# Refining a helical minibinder against a YdhG-like protein

The starting design is an 83-residue helical minibinder that rests its third helix across the strands and neighbouring loops of its target, a YdhG-like domain-containing protein from Micrococcales.

Target sequence: MTDIDEFLARVAPAKRRRDAERLISLMRDVTGEDPALTGSIIGFGSYHYRYASGREGDGPAAAFAPRKAATTIYLMDGVATHEEDLAQLGPHTTGVGCLYVKDLEACDLETLRRIIARSYATLTAGVMGNRASDA

Starting design: GEEEKKAKKLVERLKKLVEEKIISKKMQKAAKKEIQDFAKGPIASKEAIEKLAEKVGDLIAMEALKRGDTSFNPDKFVEEVLQ

Predicted structure:
Amino acid sequence: MTDIDEFLARVAPAKRRRDAERLISLMRDVTGEDPALTGSIIGFGSYHYRYASGREGDGPAAAFAPRKAATTIYLMDGVATHEEDLAQLGPHTTGVGCLYVKDLEACDLETLRRIIARSYATLTAGVMGNRASDA
Amino acid sequence: GEEEKKAKKLVERLKKLVEEKIISKKMQKAAKKEIQDFAKGPIASKEAIEKLAEKVGDLIAMEALKRGDTSFNPDKFVEEVLQ
């Protein structure tokens, strides 16, 4: 039994767990990568970034976390570039770099696939110019 | 009442944590806006308080993910903040 299998067994309610399983399948397909669990975040692949300070690092290029209130899908390229697809997605809310979905079955999964694929492609296309100390 | 007092304490705690844990000024400003919008809102329910804590935790997680820091657990963060 993998650490992801153990983590999923603890995810509640069943709807949240079902959505997490669907997202793992979707993100595995889009990214070609296996999931890796860190705490409560499930990540796929890697992207490189450089802060304005010159610090560099790598993070997962696609990631989500099943949360009590919603599934959080992390869009490290931001939500603004996805505005048109978000309007077609179905029920959701957003924060800075975060897409929140309470029920994937109420959403258009092909639209969600496009959002995740676009984000993944943007993040893996080269060094992301993210700034740790943006003014 | 007791719920208002808890909400005010949460707001103060979250603002402090945002300043400590979020390096990006853009994300820090966004997180502070979430907290301030909550503080201006109507009656603070238990569910609204938990939702705010989850949103702030997600912003911290986002910052941690950007720098390759995988040690931050947003669920654990929420549990600790709501104690």

All structures and binding changes described here are computed, and none has been checked by experiment.

In the middle of helix 3, binder Asp58 forms a salt bridge with target Arg67 and hydrogen bonds with target Thr72 and Tyr74. Further along, binder Met62 and Leu65 cover a largely nonpolar patch that includes target Ile41, Pro60, Tyr74 and Met76. Binder Asp75 reaches target Arg67 from helix 4. Each candidate is made from the running best and compared with it.

## 1. S24V + R67N

Binder Ser24, in a loop, grazes target Ala132 and Asp134, while the binder's own Arg67, on helix 3, brushes target Tyr51 and Asp58. The substitutions are predicted to be deleterious, so the starting design stays. The candidate cannot be placed reliably on the target, and such faint original contacts do little to explain why.

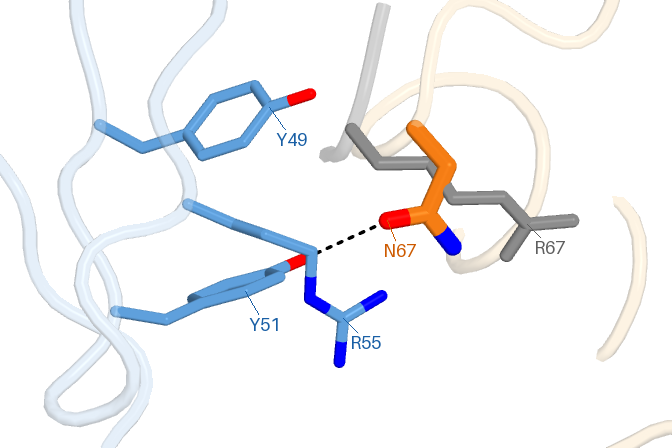
R67N is shown near target Tyr49, Tyr51 and Arg55, with the old side chain gray, the new one orange and target residues blue. Here and below, any dashes link polar atoms that lie close in one sampled model; the description keeps to bonds found in a majority of the models.

## 2. E34L + K46E

Neither Glu34 on binder helix 2 nor Lys46 on helix 3 keeps a lasting contact with the target. This candidate is inferior by the score and is dropped. Its binding mode is uncertain, and no lost contact accounts for the result, although an altered surface charge might contribute.

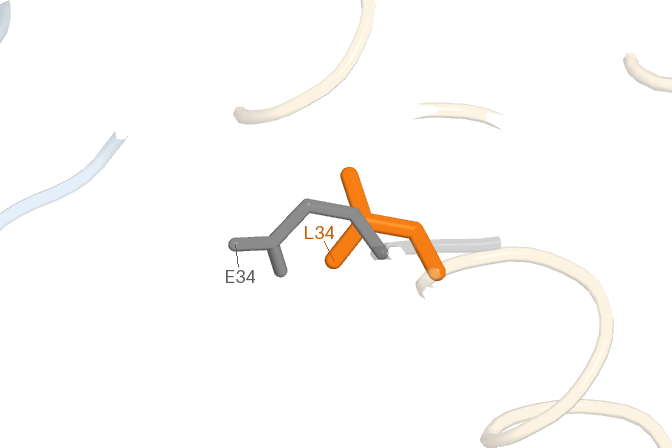
E34L is shown with no target residue close enough to draw.

## 3. K55L + F72H

Binder Lys55, on helix 3, lies against target Tyr100, whereas the binder's loop residue Phe72 has no persistent partner on the target. The pair is predicted to be deleterious and is set aside. No dependable arrangement of the complex emerges. Leucine may fit the tyrosine less well, or histidine may unsettle the binder's loop.

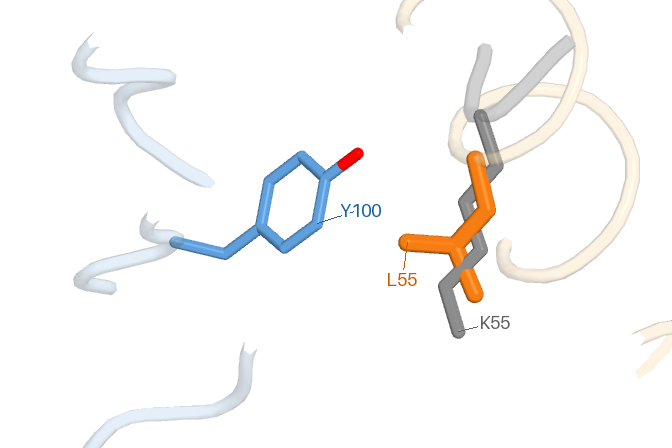
K55L is shown beside target Tyr100.

## 4. D58G + A61K

Binder Asp58 bonds to target Arg67, Thr72 and Tyr74, and one helical turn later, Ala61 just reaches target Ile41 and Tyr74. By the score, the candidate is far inferior to the starting design, and its position on the target is unresolved. Glycine has no side chain to sustain the polar network and tends to weaken helices, while lysine brings bulk and charge toward a nonpolar surface. Either could be responsible.

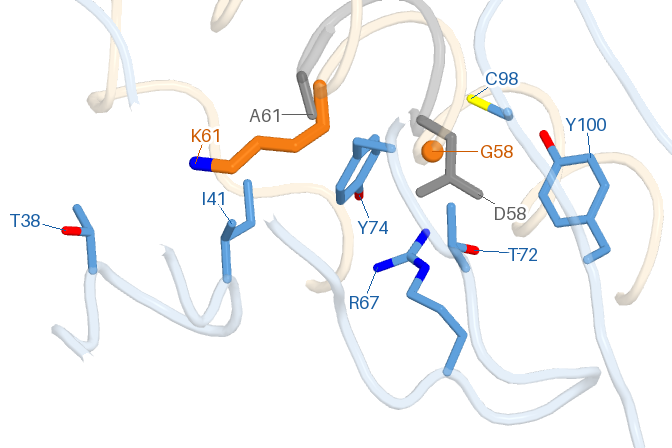
D58G + A61K is laid onto the earlier design's pose, near target Ile41, Arg67, Thr72 and Tyr74.

## 5. D58L + E63H

Leucine now replaces binder Asp58 in its polar network, and histidine replaces Glu63, a helix 3 residue that skims target Tyr51. The effect is predicted to be strongly deleterious, and the running best is unchanged. No trustworthy placement is found. Leucine resembles aspartate in shape and favors helices, so the missing charge and hydrogen bonds are a plausible cause, though His63 may share the blame.

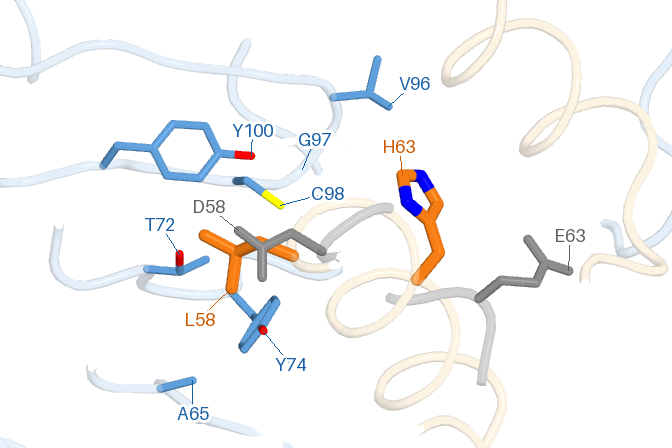
D58L + E63H is overlaid on the earlier design's pose, with target Thr72, Tyr74, Val96 and Tyr100 among the residues drawn.

## 6. L65M + N73D

Binder Leu65, on helix 3, rests on target Ile41 and Pro60, and Asn73, in the following loop, only grazes target Ser40. This candidate is far superior by the score and becomes the running best.

Binder Met65 keeps the leucine's partners and also reaches target Tyr74 and Met76. Binder Asp73 sits against target Gly39 and hydrogen bonds to both the backbone and the side chain of Ser40. Nearby, binder Met62 gains contact with target Cys98, binder Lys66 meets target Met76, and binder Asp75 adds a backbone hydrogen bond to target Ser40. Flexible methionine probably fills the nonpolar patch more fully while aspartate secures the loop, but their shares of the gain cannot be separated.

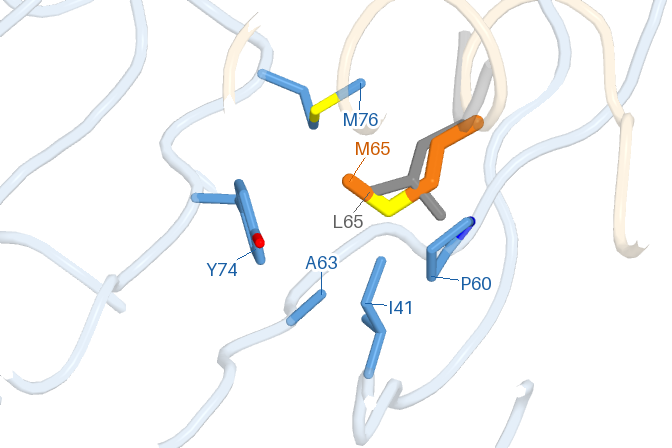
L65M is shown among target Ile41, Pro60, Ala63, Tyr74 and Met76.

## 7. D58N + L59I

In the new running best, binder Asp58 retains its polar network, and its neighbour Leu59 lightly touches target Val96. The substitutions are predicted to be deleterious and are not kept. Binder Asn58 still hydrogen bonds to target Arg67, Thr72 and Tyr74, but a neutral amide cannot form the salt bridge. Binder Ile59 makes no stable contact, and Asp73 loses its bond to the target Ser40 backbone. Charge at binder position 58 therefore seems to matter beyond hydrogen bonding, although β-branched isoleucine may also suit the helix poorly.

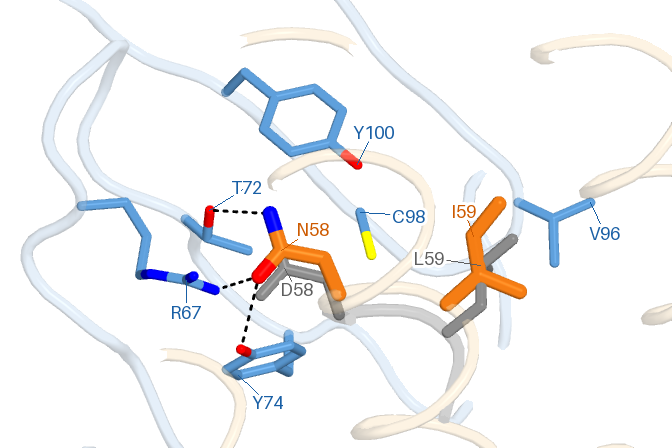
D58N + L59I is shown with target Arg67, Thr72, Tyr74 and Val96.

## 8. E54Q + D58S

Binder Glu54 lies against target Arg67 and Lys68 and hydrogen bonds to the target backbone at Lys68 and Ala69, one turn from the network around binder Asp58. Replacing both acids gives a far inferior candidate by the score, and it is discarded. No convincing complex is obtained, perhaps because a basic target loop has lost its complementary charges and serine is too short to stand in for aspartate.

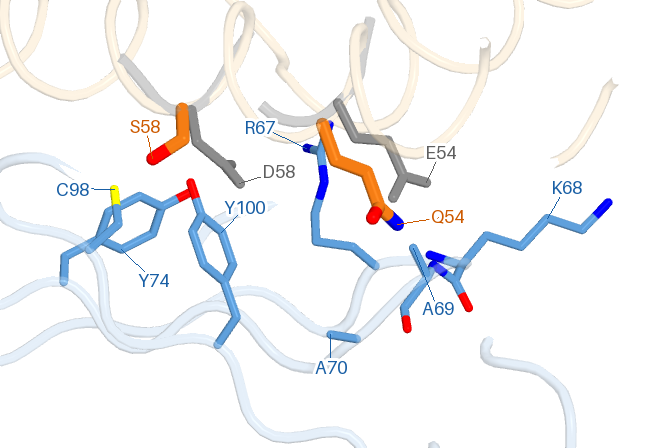
E54Q + D58S is laid onto the earlier design's pose, beside target Arg67, Lys68, Ala69 and Tyr74.

## 9. T70M + D75S

The binder's loop residue Thr70 rests on target Thr38. Binder Asp75 engages target Ser40 and forms a salt bridge with target Arg67. The change is predicted to be deleterious, so the running best stands. Binder Met70 still meets target Thr38 and binder Ser75 hydrogen bonds to target Ser40, but the salt bridge disappears, as does the bond from binder Asp73 to the Ser40 backbone. New contacts from binder Ser24 and Lys26 to target Ser133 apparently do not compensate.

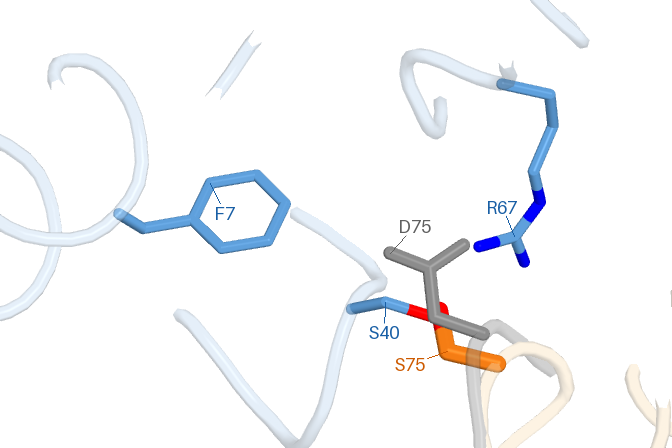
D75S is shown near target Phe7, Ser40 and Arg67.

## 10. S24L + D75H

In the running best, binder Ser24 hydrogen bonds to the backbone of target Ala135, while binder Asp75 links target Ser40 and Arg67. The candidate is rejected as far inferior by the score. Binder Leu24 trades the hydrogen bond for contact with target Tyr51. Binder His75 scarcely reaches target Ser40, and binder Asp73 again releases that residue's backbone. A mostly neutral ring is probably a poor replacement for a carboxylate beside arginine.

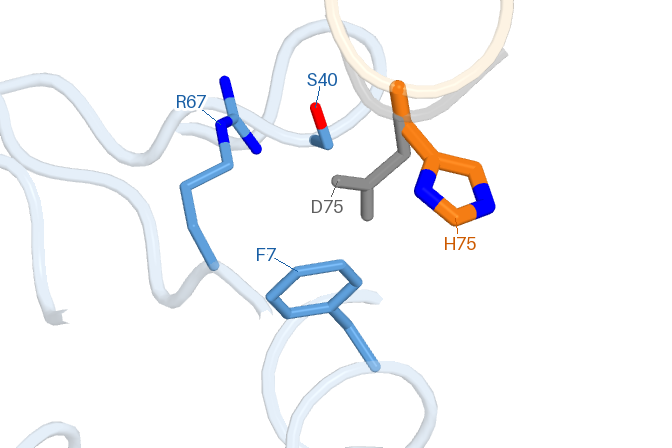
D75H is shown with target Phe7, Ser40 and Arg67.

## 11. E50D + D75Q

Both binder residues form salt bridges, Glu50 from helix 3 to target Lys68 and Asp75 to target Arg67. Together the substitutions are predicted to be strongly deleterious, and neither is retained. Binder Asp50 preserves its bridge, whereas Gln75 merely leans on target Ser40, and binder Lys46 now lies near the like charge of target Lys68. The lost pairing at position 75 is the likelier cause, possibly compounded by that repulsion.

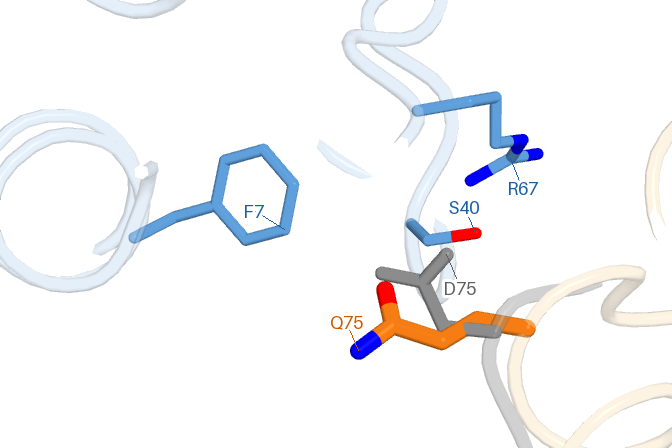
D75Q is shown beside target Phe7, Ser40 and Arg67.

## 12. I23W + A61L

The binder's loop residue Ile23 has no consistent target contact, and its Ala61 just reaches target Ile41 and Tyr74. Enlarging both is far inferior by the score, leaving the running best in place. Binder Trp23 meets target Tyr51 and Arg55, binder Leu61 meets target Ile41, and binder Glu63 and Lys66 gain contacts too. However, binder Glu50 loses its salt bridge, and Glu54 loses its hold on target Arg67 and the Lys68 backbone. Bulk at position 61 may lever the early part of helix 3 away.

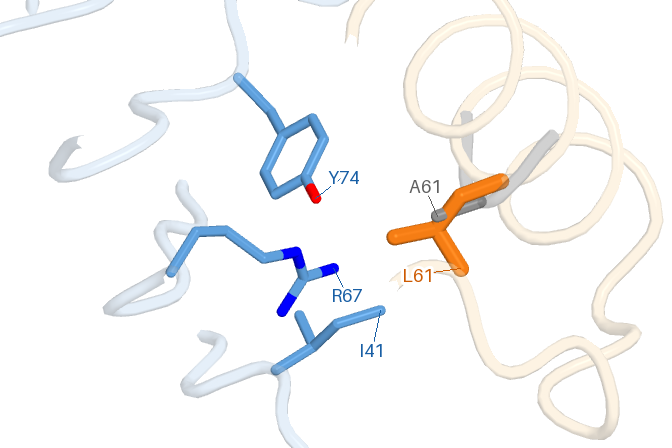
A61L is shown with target Ile41, Arg67 and Tyr74.

## 13. A30F + D75A

Ala30, on binder helix 2, touches target Val96, and binder Asp75 holds target Ser40 and Arg67. This pair is predicted to be deleterious and goes no further. Binder Phe30 spreads over target Gly95 and Val96, but binder Ala75 hardly reaches the aspartate's partners. Several contacts gained in candidate 6, through binder Met62, Lys66 and Asp73, also vanish. The added aromatic surface seems insufficient to offset these losses.

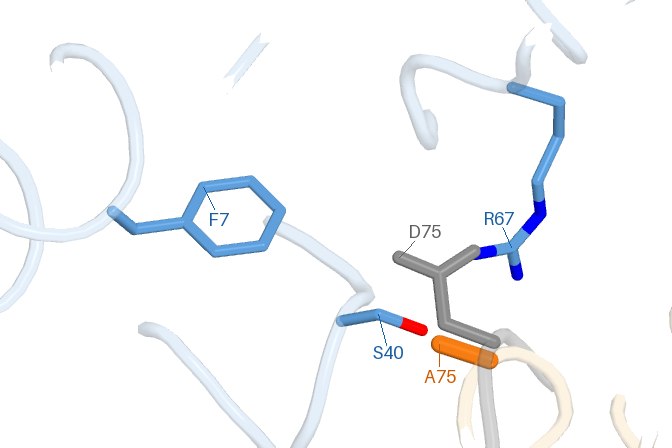
D75A is shown near target Phe7, Ser40 and Arg67.

## 14. A61F + T70Y

Aromatic residues replace binder Ala61, which skims target Ile41 and Tyr74, and binder Thr70, which rests on target Thr38. By the score the result is far inferior, and it is not adopted. Binder Phe61 contacts target Ile41, binder Tyr70 covers target Thr38 and Pro60, and binder Asp58 gains a hydrogen bond to target Tyr100. Yet binder Glu54 lets go of target Arg67 and Lys68. The resemblance to candidate 12 suggests that a large residue at position 61 keeps the helix from seating.

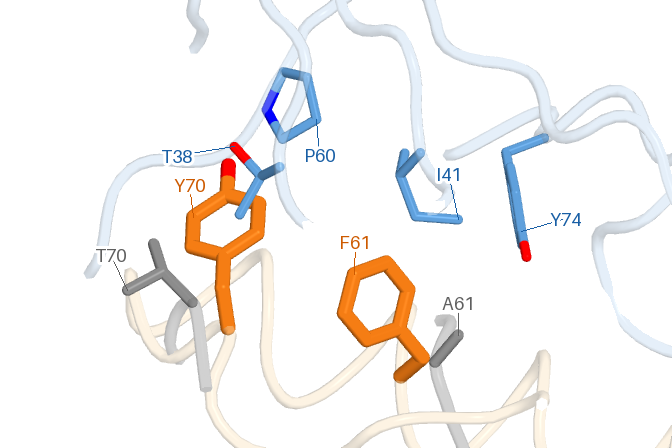
A61F + T70Y is shown among target Thr38, Ile41, Pro60 and Tyr74.

## 15. M27I + E50Q

Met27, on binder helix 2, contacts target Val96 and Ala135 and shares a backbone hydrogen bond with the latter. Binder Glu50 forms a salt bridge with target Lys68. The substitutions are predicted to be beneficial, and both enter the running best. Binder Ile27 only brushes target Val96, binder Gln50 lies against target Lys68 without the bridge, and binder Met62 extends to Val96. These contacts do not readily explain the gain, but they suggest that this salt bridge is dispensable.

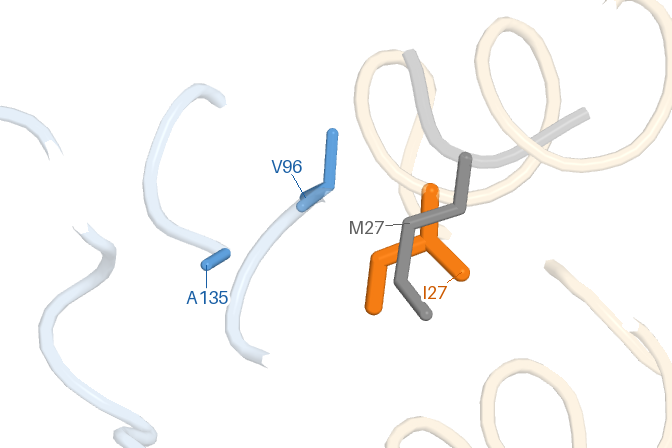
M27I is shown with target Val96 and Ala135.

## 16. L59Y + R67E

Binder Leu59 makes only glancing contact with target Val96. Binder Arg67 rests on target Tyr51, close to the positive charge of target Arg55. Superior by the score, this candidate takes over as the running best. Binder Tyr59 lies against target Val96 and hydrogen bonds to its backbone, while binder Glu67 keeps the Tyr51 contact and forms a salt bridge with target Arg55. Both the added hydrogen bond and the switch from repulsion to attraction plausibly help.

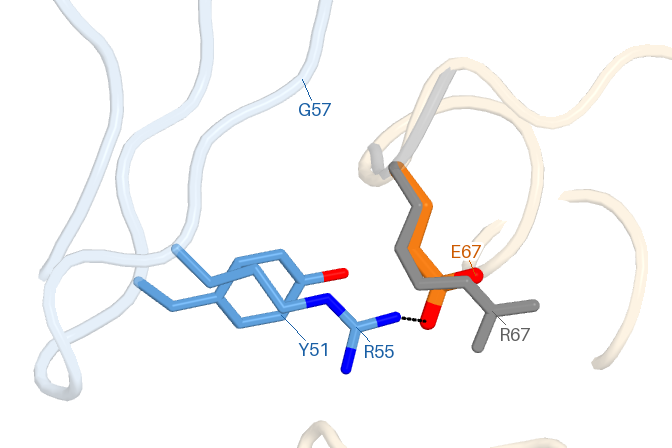
R67E is shown beside target Tyr51, Arg55 and Gly57.

## 17. M62W + D75E

Binder Met62 nestles among target Tyr74, Met76, Val96, Gly97 and Cys98, and binder Asp75 still links target Ser40 and Arg67. The pair is predicted to be strongly deleterious and is discarded. The binder shifts, with Trp62 leaving the target's Val96 region for Ile41, Pro60 and Ala63. Binder Glu75 touches target Arg67 and bonds to the Lys68 backbone, but forms no salt bridge. Binder Gln50 and Glu54 lose contacts with that loop, while Lys55 and Asp58 gain target Tyr100. The indole may be too large for the methionine's site, though the longer acid could also drive the movement.

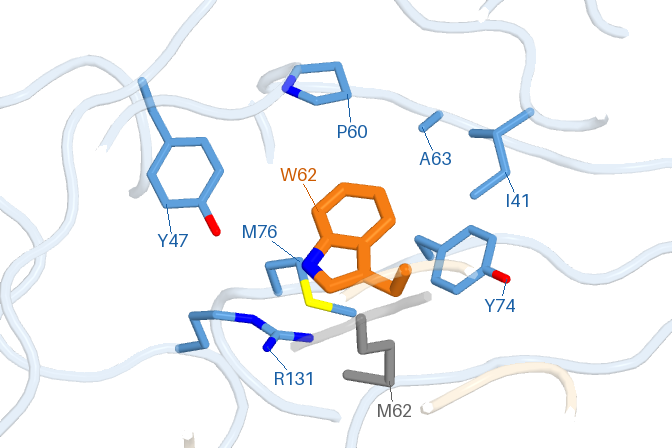
M62W is shown among target residues including Ile41, Pro60, Ala63, Tyr74 and Met76.

## 18. Y59L + D75E

Binder Tyr59, bonded to the backbone of target Val96, reverts to leucine, and binder Asp75, paired with target Arg67, grows by one methylene group. The candidate is far inferior by the score and is not carried forward. Binder Leu59 loses the hydrogen bond, and Glu75 pairs with target Arg10 instead of Arg67. Binder Glu54 and Asp73 also shed contacts. The reversion may account for part of the loss, but both glutamate candidates suggest that length matters at position 75 as well as charge.

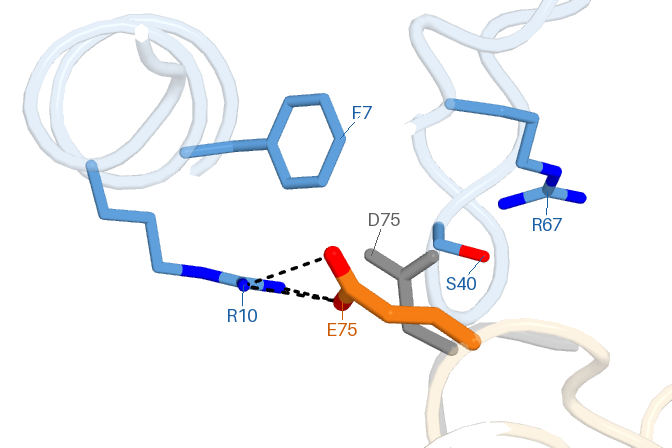
D75E is shown with target Phe7, Arg10, Ser40 and Arg67.

## The resulting design and what the target favors

The overall best is candidate 16, which carries M27I + E50Q + L59Y + L65M + R67E + N73D. It is far superior to the starting design by the score, and its interface is predicted with confidence.

Final design: GEEEKKAKKLVERLKKLVEEKIISKKIQKAAKKEIQDFAKGPIASKEAIQKLAEKVGDYIAMEAMKEGDTSFDPDKFVEEVLQ

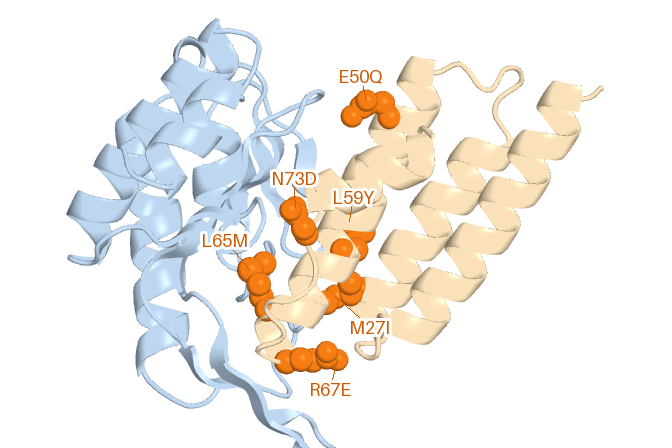
The whole final complex is shown with the target pale blue, the binder pale orange and the side chains that differ from the start as orange spheres.

The predictions favor aspartate at binder positions 58 and 75, both paired with target Arg67. Every candidate that replaces either is inferior, although substitutions always come in pairs, so individual roles remain inferences. Binder Asp73 and Glu54 extend this polar anchoring to the target loops around Ser40 and Lys68, respectively, while a neutral residue is tolerated at binder position 50.

Over the nonpolar patch around target Tyr74 and Met76, the predictions favor flexible methionines at binder positions 62 and 65, beside a small alanine at 61. At the margins they favor binder Tyr59, which reaches the target Val96 backbone, and binder Glu67 opposite target Arg55. They disfavor bulk at binder position 61, tryptophan at 62, and added surface contact that comes at the expense of the polar anchors.